# Designing a nanobody against a strand-and-loop face of a DUF4377 protein

## The chemical problem of the site

The target was a DUF4377 domain-containing protein from *Dokdonia*, and the binder was a nanobody, a single antibody domain that reaches its target mainly through three loops, CDR1, CDR2 and CDR3. All structures here are models and every binding effect is a prediction drawn from them, not a measurement. Residues are numbered sequentially along each chain as shown, not by an antibody scheme.

Target sequence: MKYKLFFFLISILAISCTADDDTEVQIRLANISEFDYTNITIRNGISYEDLEAGEVSEYQTFESSYSYMFVQLVANQDTLFIQPIDFVGESLIRGGNYTYEIEANFENNDLGSLRAILVRD

Starting nanobody: EVQLVESGGGQVETGGSLRLSCQASGSTSSIYIVAWFRQRPGKEREFVATINLKDGTTTYGSSVKGRFTISRDNAKSTVYLQMNSLKPEDTAVYYCYADTDRGGSWGQGTQVTVSS

The predicted pose of the binder on its target:
């Protein structure tokens, strides 16, 4: 029995190397609190529409993101913030669709607080 | 990659005015939000004012609204906090914060002391 040896090029075709494809993300916000959110601004000064308690926004597109982002919003008549520190040494998240779940909390504090988690959809 | 330097703090009598400056250097084109926070003695750091550099929107903490004004001079890469009708409870270290593409940066703070 005779084999034909042929050189095959391993097709490493799917390396997406466009400048914005492998880090491009779509991010929507989810209000997971009992309070309505208004005046919502996240990183890069990008605004979202007001979100009633339990509501989820439309997606917006970003060239890249880290998993934790600046937030400014009004809940229960207070302006609340998430203020990430410098991302030196952090990695950008993979491209895809994400939900940033944001919770306002007013337990035992004259000032409310925010926390958030970014979830891949 | 963004550095912030606050200035303009000092001592002033009740009813007086001060103007704080926050000068940015480094990759200043990446700054989209600038905010002032303050830390009063024995208190946690609290929000004072913000300016959204993309659309010009400003917001204020309830204790300073009507007395403080945040503004910008883009040519100088500087944001100001004009503080009028100062009260002893405005005594604090005032911090500038900037949100950038690479996360946030804080300045070192400037002391404001309002005497009776």
């Amino acid at each position: 029995m005779k084999y034909k040896l042929f050189f095959f090029l391993i097709s490493i075709l799917a390396i997406s190397c466009t400048a914005d494809d492998d880090t491009e993300v779509q991010i929507r916000l989810a209000n997971i609190s009992e309070f309505d959110y208004t005046n919502i601004t996240i990183r890069n000064g990008i605004s979202y529409e007001d979100l009633e308690a339990g509501e989820v926004s439309e997606y917006q597109t970003f060239e890249s993101s880290y998993s934790y982002m600046f937030v400014q919003l009004v809940a229960n008549q207070d302006t609340l913030f998430i203020q990430p520190i410098d991302f030196v040494g952090e990695s950008l998240i993979r491209g895809g669709n994400y939900t940033y779940e944001i919770e306002a909390n007013f337990e035992n504090n004259d000032l409310g607080s925010l926390r958030a988690i970014l979830v891949r959809d | 990659e963004v550095q912030l330097v606050e200035s303009g703090g000092g001592q002033v009598e009740t009813g007086g005015s001060l103007r704080l400056s926050c000068q940015a250097s480094g990759s200043t084109s990446s700054i989209y939000i600038v905010a002032w926070f303050r830390q009063r003695p024995g208190k946690e750091r609290e929000f004072v004012a913000t300016i959204n550099l993309k659309d010009g929107t400003t917001t204020y903490g309830s204790s300073v609204k009507g007395r403080f004004t945040i503004s910008r001079d883009n040519a100088k890469s500087t944001v100001y906090l004009q503080m009028n009708s100062l009260k002893p409870e405005d005594t604090a270290v005032y911090y500038c914060y900037a949100d950038t593409d690479r996360g946030g940066s804080w300045g070192q703070g400037t002391q404001v002391t309002v005497s009776s």

The target face combined strands and loops. Its strands offered mostly small or polar side chains (T41, S47, Q72, T79), along with G45, V74 and F81. Its loops offered N39, N44, Q83 and P84, the greasy side chains of I85, F70 and F87, and the acidic D86. A binder therefore had to cover exposed aromatic rings while satisfying polar groups and bare backbone close by. Either demand, met alone, would leave the other unpaid.

## CDR3 beside F70 and the tip of CDR2

The first mutant carried D99L, in CDR3 of the binder. It was predicted to bind more weakly than the starting design, which remained the current lead. In that lead, the D99 side chain hydrogen-bonded to the backbone of the target's N44 and lay against F70. The model gave no dependable placement for L99, so its own contacts cannot be read. Leucine has neither charge nor hydrogen-bonding groups, which probably left the polar part of this contact unmet.

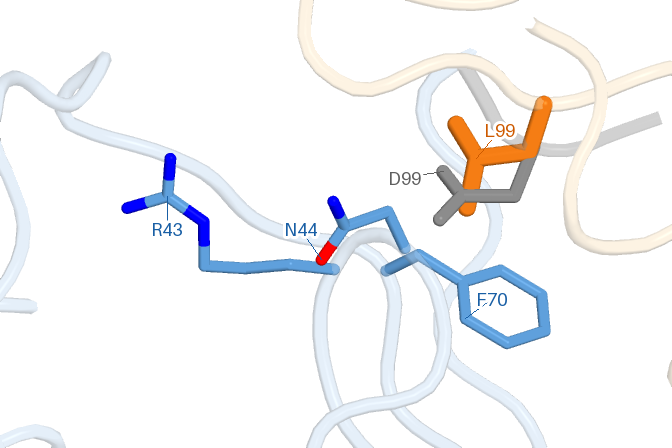
Close-up of D99L, with the old side chain in gray, the new one in orange and the target's R43, N44 and F70 in blue. These views use one predicted model apiece and draw its polar contacts as dashes; the text follows the consensus of the predictions, so the two can differ.

The next mutant, K54V, changed the tip of CDR2. The swap was predicted to improve binding by a large margin, and V54 was carried into the current lead. K54 had made only light contact with the target's N44, G45 and I46, and V54 touched N44 and G45 just as lightly, while the binder's F37 no longer rested on Q83. These contacts do not account for so large a gain. One plausible reason is that a small, uncharged side chain costs less to bury here than a long, charged one.

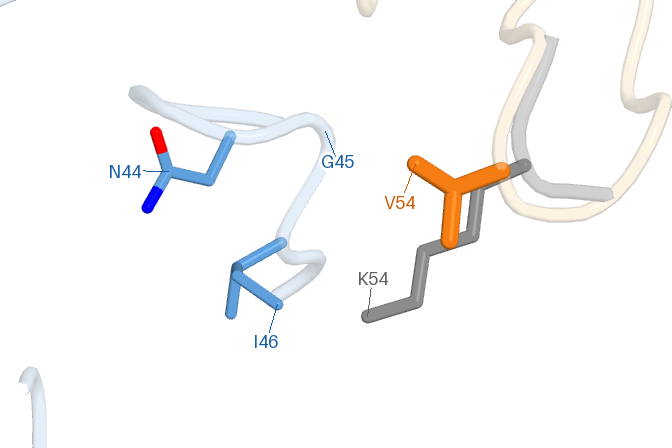
Close-up of K54V beside the target's N44, G45 and I46.

D99M then returned to CDR3. It was predicted to impair binding severely, and the lead did not change. In the lead, D99 sat against the target's F70; the pose of M99 was too uncertain to interpret. Like leucine, methionine is uncharged, so the loss of the acidic group may again be to blame.

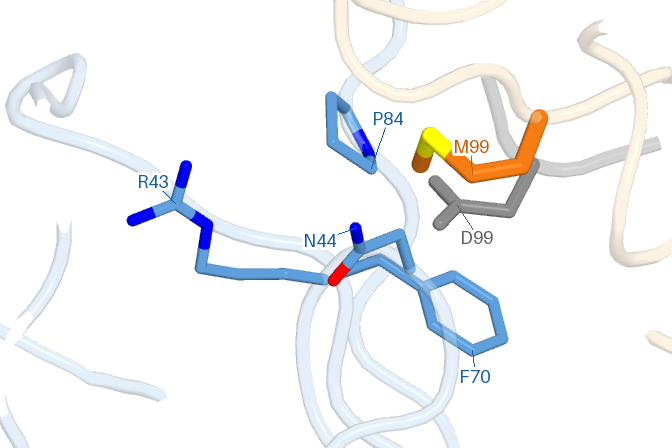
Close-up of D99M beside the target's R43, N44, F70 and P84.

Y97F removed a single hydroxyl from another CDR3 side chain. This mutant was predicted to bind more weakly, so Y97 was kept. Both rings, old and new, lay against the target's F70 and Q83, which means the listed contacts do not explain the drop. The hydroxyl is the only group that differs. In the starting design it had bonded to the backbone of P84, though that bond was not seen in the current lead, and its polarity may still have been useful.

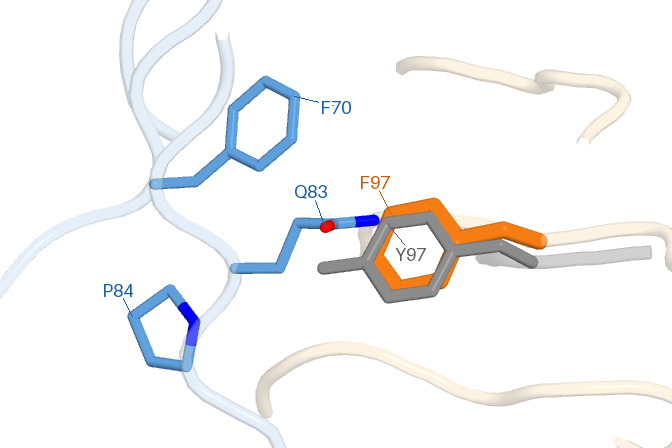
Close-up of Y97F beside the target's F70, Q83 and P84.

## The G45 backbone and the loop from P84 to F87

N52Q lengthened a CDR2 side chain while keeping its amide. The complex was predicted to be strongly destabilized, and the lead stood. The N52 side chain had hydrogen-bonded to the backbone of the target's G45, whereas Q52 had no reliable modelled position. Since the chemical group is the same, the added length is the likelier problem.

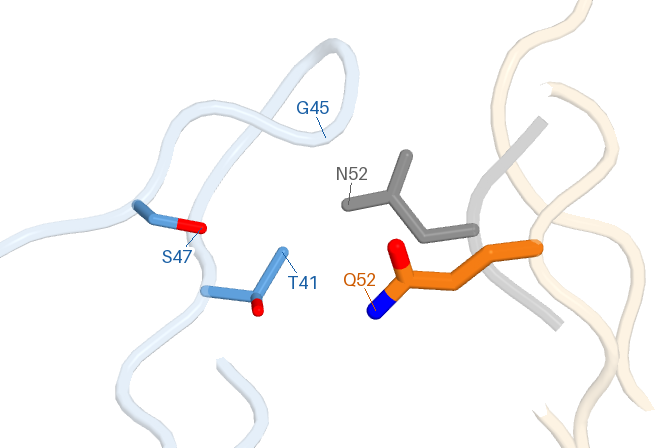
Close-up of N52Q beside the target's T41, G45 and S47.

G104E placed a long acidic side chain on a CDR3 glycine. It was predicted to bind far more weakly and was not carried forward. G104 had paired backbone to backbone with the target's P84 and I85, but the model could not settle the mutant's pose. Glycine has no side chain, so the new bulk may have had no room in so close a contact.

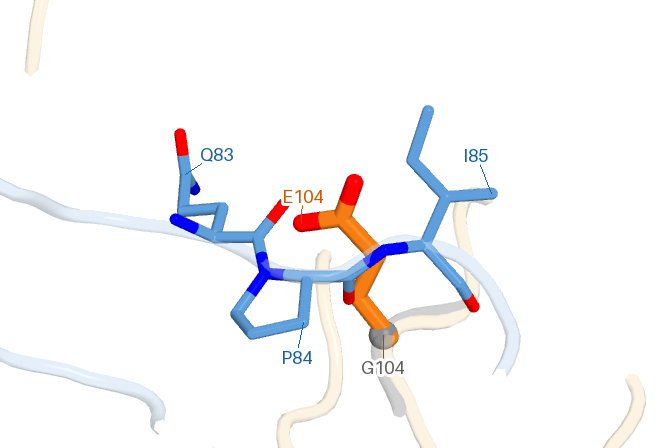
Close-up of G104E beside the target's Q83, P84 and I85, with the variant laid onto the earlier design's pose.

R102Y put an aromatic ring in place of a charged CDR3 side chain. The swap was predicted to stabilize the complex greatly, and Y102 joined V54 in the current lead. R102 had made a backbone-to-backbone hydrogen bond with the target's F87. That bond was absent from the new pose, where Y102 only grazed I85, D86 and F87. Elsewhere, V54 now rested on G45 and the binder's D55 hydrogen-bonded to S47. An aromatic side chain probably suits the greasy I85 and F87 better than a charged one, though the CDR2 contacts may have contributed too.

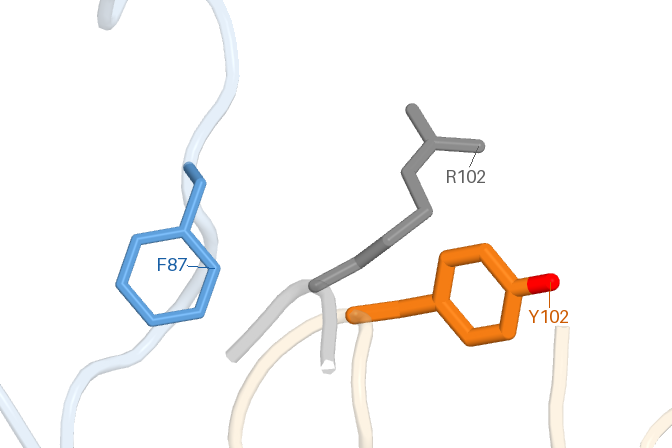
Close-up of R102Y beside the target's F87.

## N44, F70 and the P84 loop

Y32L replaced an aromatic side chain in CDR1. This mutant was predicted to impair binding severely, leaving the lead as it was. Y32 had lain against the target's N44; L32 could not be placed with any assurance. Leucine has neither the ring nor the hydroxyl of tyrosine, and so is probably a poorer partner for a polar asparagine.

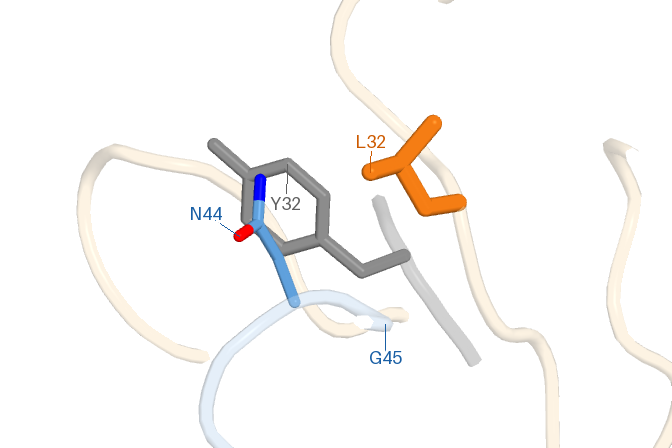
Close-up of Y32L beside the target's N44 and G45.

I33M, one position along in CDR1, exchanged one hydrophobic side chain for another. It was predicted to bind far more weakly, and I33 was retained. I33 had covered part of the target's F70, while the model offered no trustworthy pose for M33. Greasiness was preserved, so shape is the likelier cause: methionine is longer and unbranched.

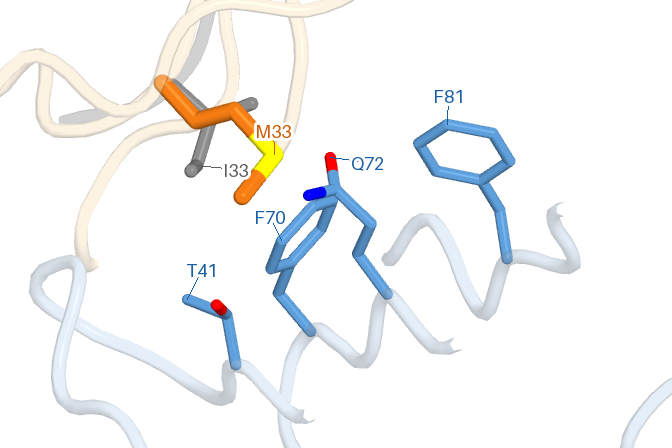
Close-up of I33M beside the target's T41, F70, Q72 and F81, with the variant laid onto the earlier design's pose.

Y97F was then tried again, now on the lead carrying V54 and Y102. Here it was predicted to destabilize the complex strongly, a larger penalty than before, and Y97 stayed. The ring once more kept its place against the target's F70 and Q83. In CDR2, however, V54 lost its contact with G45 and D55 its hydrogen bond to S47. Why the loss of one hydroxyl should coincide with changes there is not clear from the contacts, but a polar group on the ring again appeared to matter.

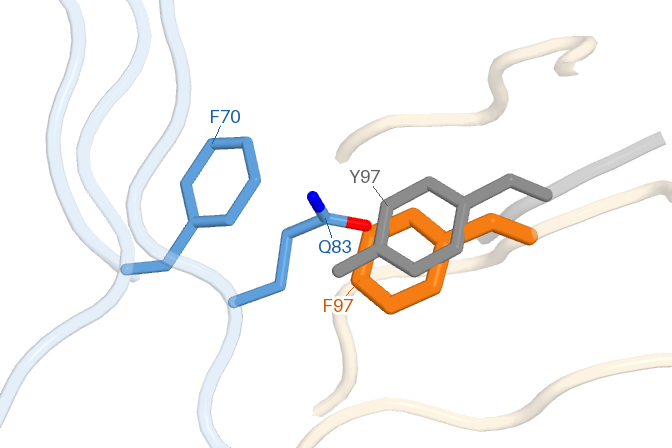
Close-up of Y97F, on the later lead, beside the target's F70 and Q83.

D99E kept the negative charge in CDR3 and extended the side chain by one carbon. It was predicted to impair binding severely, and the lead held. D99 had rested against the target's F70, and E99 had no clear modelled position. Charge alone was evidently not enough in these predictions; the shorter reach of aspartate probably matters as well.

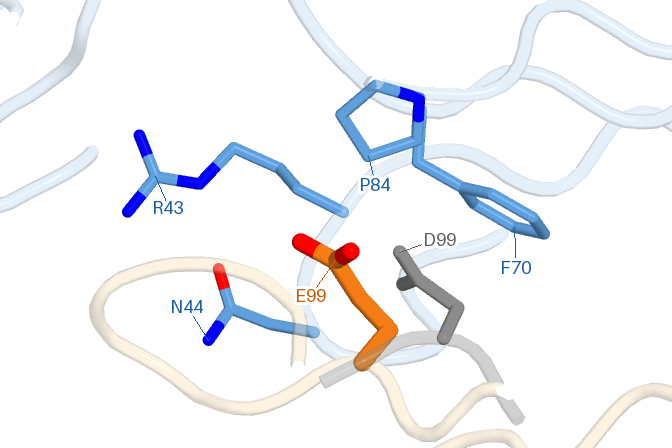
Close-up of D99E beside the target's R43, N44, F70 and P84.

G103R gave another CDR3 glycine a long, positively charged side chain. The mutant was predicted to bind far more weakly and was set aside. G103 had lightly touched the target's P84, I85, D86 and F87, but the arginine variant yielded no pose worth reading. Any attraction to the acidic D86 did not rescue it, so size is the simpler suspect.

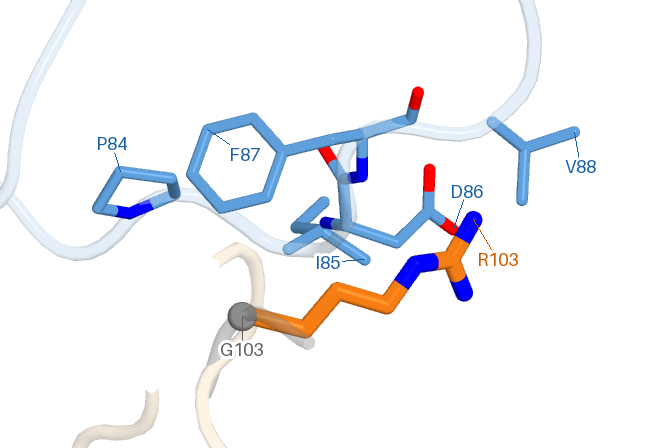
Close-up of G103R beside the target's P84, I85, D86, F87 and V88, with the variant laid onto the earlier design's pose.

## The G45 strand and the F70 ring

N52W brought a large aromatic side chain to the CDR2 position already tested with glutamine. It was predicted to destabilize the complex greatly, and N52 remained. The lead's N52 side chain bonded to the backbone of the target's G45; no firm placement emerged for W52. Tryptophan is much larger and lacks the amide, and its size alone may have been too much.

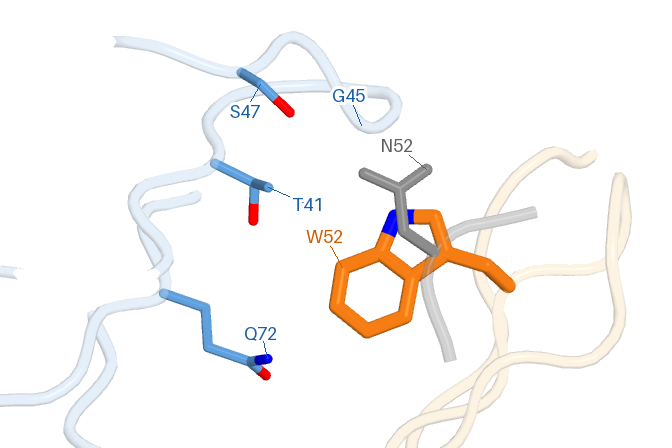
Close-up of N52W beside the target's T41, G45, S47 and Q72.

I33A trimmed the CDR1 side chain to a single methyl group. It was predicted to impair binding severely, with no change to the lead. I33 had lain against the target's F70, and the pose of A33 was left unresolved. Alanine probably offers too little greasy surface to cover an aromatic ring.

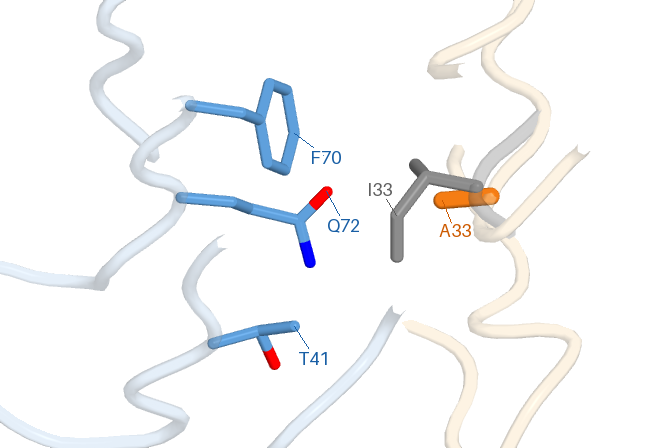
Close-up of I33A beside the target's T41, F70 and Q72, with the variant laid onto the earlier design's pose.

Y97A removed the whole ring from the CDR3 position where phenylalanine had been tried. Its predicted binding was far weaker, and the lead was unaltered. Y97 had contacted the target's F70 and Q83, whereas A97 could not be located reliably. Without an aromatic side chain, little would remain to cover F70.

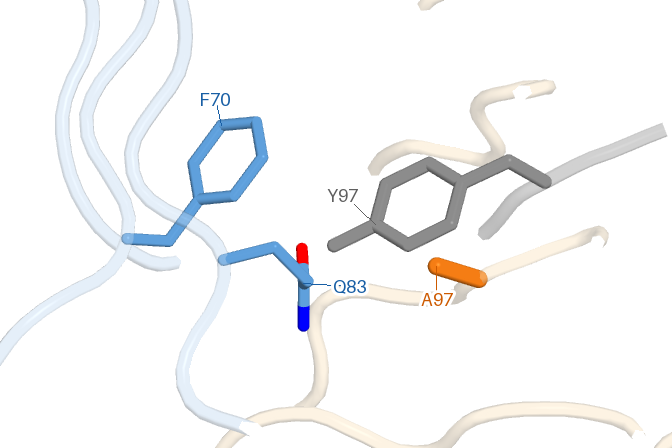
Close-up of Y97A beside the target's F70 and Q83.

I33V shortened the CDR1 side chain by one carbon and kept its branch. The swap was predicted to improve binding plainly, and V33 entered the current lead beside V54 and Y102. Both the old and the new side chain rested on the target's F70, so the contacts do not show where the gain arose. Valine may simply fit slightly better, being compact yet still greasy.

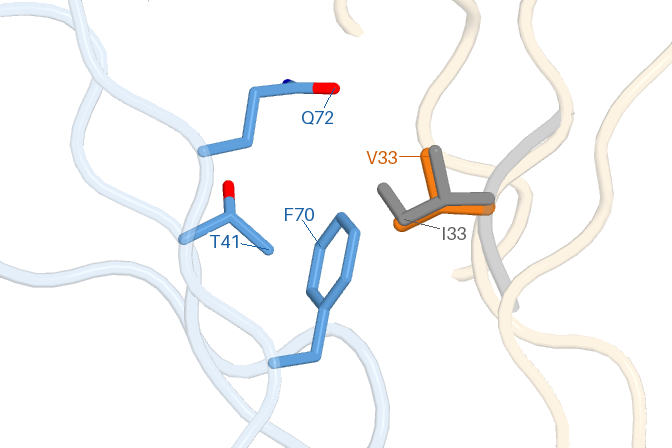
Close-up of I33V beside the target's T41, F70 and Q72.

## S47, N44 and Q72

D55F replaced a CDR2 acid with an aromatic ring. It was predicted to bind far more weakly, so D55 was kept. D55 had hydrogen-bonded to the target's S47, and F55 had no pose that could be relied on. The phenylalanine side chain cannot form such a bond, which probably left the serine without its partner.

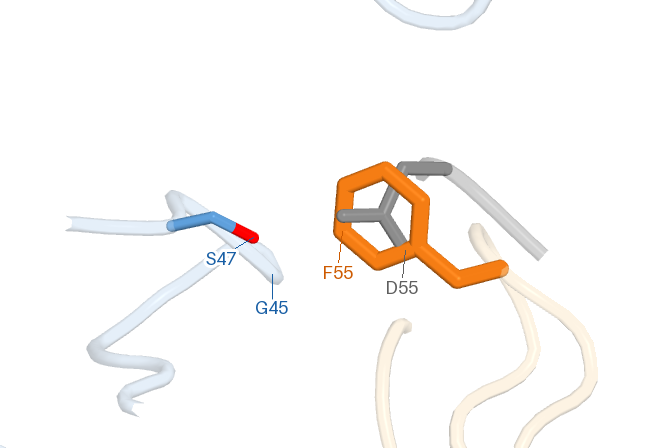
Close-up of D55F beside the target's G45 and S47.

D101E lengthened an acidic side chain in CDR3. It was predicted to leave binding essentially unchanged, and the lead was not replaced. D101 had brushed the target's N44 and F87; E101 kept only the touch on F87, and the binder's Y32 lost its hydrogen bond to N44. Charge was conserved at a lightly used position, which may be why the swap mattered so little.

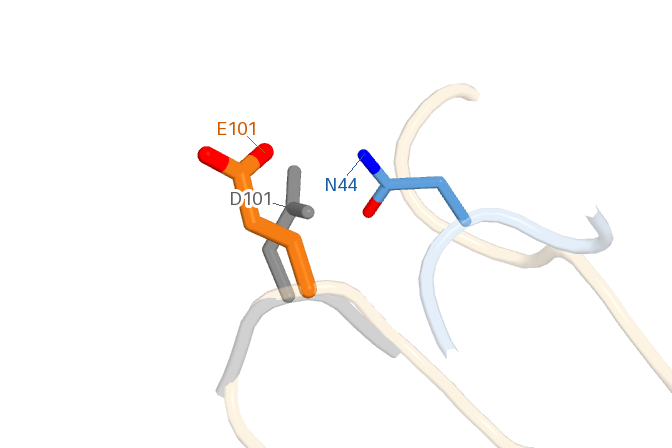
Close-up of D101E beside the target's N44.

T50S removed a methyl group from a CDR2 side chain. Predicted binding was again about level with the lead, which stayed in place. Both T50 and S50 hydrogen-bonded to the target's Q72, although serine gave up the additional contact against that residue. Keeping the hydroxyl probably preserved most of what this position supplies.

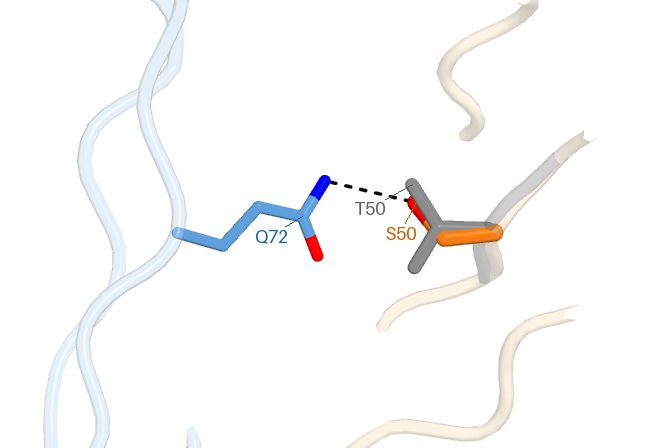
Close-up of T50S beside the target's Q72.

## The assembled interface

The overall best design was the lead carrying K54V + R102Y + I33V, and it was predicted to bind far more tightly than the starting nanobody.

Final nanobody: EVQLVESGGGQVETGGSLRLSCQASGSTSSIYVVAWFRQRPGKEREFVATINLVDGTTTYGSSVKGRFTISRDNAKSTVYLQMNSLKPEDTAVYYCYADTDYGGSWGQGTQVTVSS

In its model, CDR1 and CDR3 covered F70 through V33, Y97 and D99, while Y32 met N44. CDR2 lined the polar strands: T50 bonded to Q72, N52 to T41 and the backbone of G45, and D55 to S47, with V54 against G45. G104 paired with the backbone of P84 and I85.

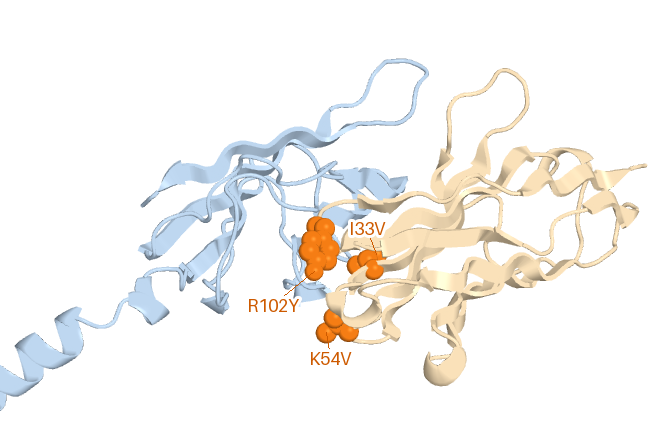
The whole final complex, with the target in pale blue, the binder in pale orange and the side chains that differ from the start as orange spheres.

## What this target wants from a binder

The predictions favor a compact, branched, greasy side chain at binder position 33, facing F70. Valine did better than isoleucine, while methionine and alanine did much worse. Position 97 calls for tyrosine: alanine failed, and phenylalanine fell short on two different leads, so both ring and hydroxyl seem worth keeping. At position 99, a short acidic side chain is favored, since leucine, methionine and the longer glutamate all lost ground.

Against the polar strands, the predictions favor side chains of the right length with hydrogen-bonding groups. Asparagine at 52 outdid both glutamine and tryptophan, and position 50 accepted threonine or serine. Aspartate at 55 and tyrosine at 32 also look valuable, though each was tested against only one replacement. At 54, small and uncharged valine was preferred to lysine.

Along the P84 to F87 loop, an aromatic side chain at 102 was preferred to arginine. Glycines at 103 and 104 are best left alone: a large charged side chain was heavily penalized at each, although smaller ones were not tried. Position 101 tolerated either acid.

The main thing to avoid is added bulk or length where the binder sits close to the target, even when the chemical group is conserved. Contacts are an imperfect guide, too, because the large predicted gain from K54V came with little visible change in them.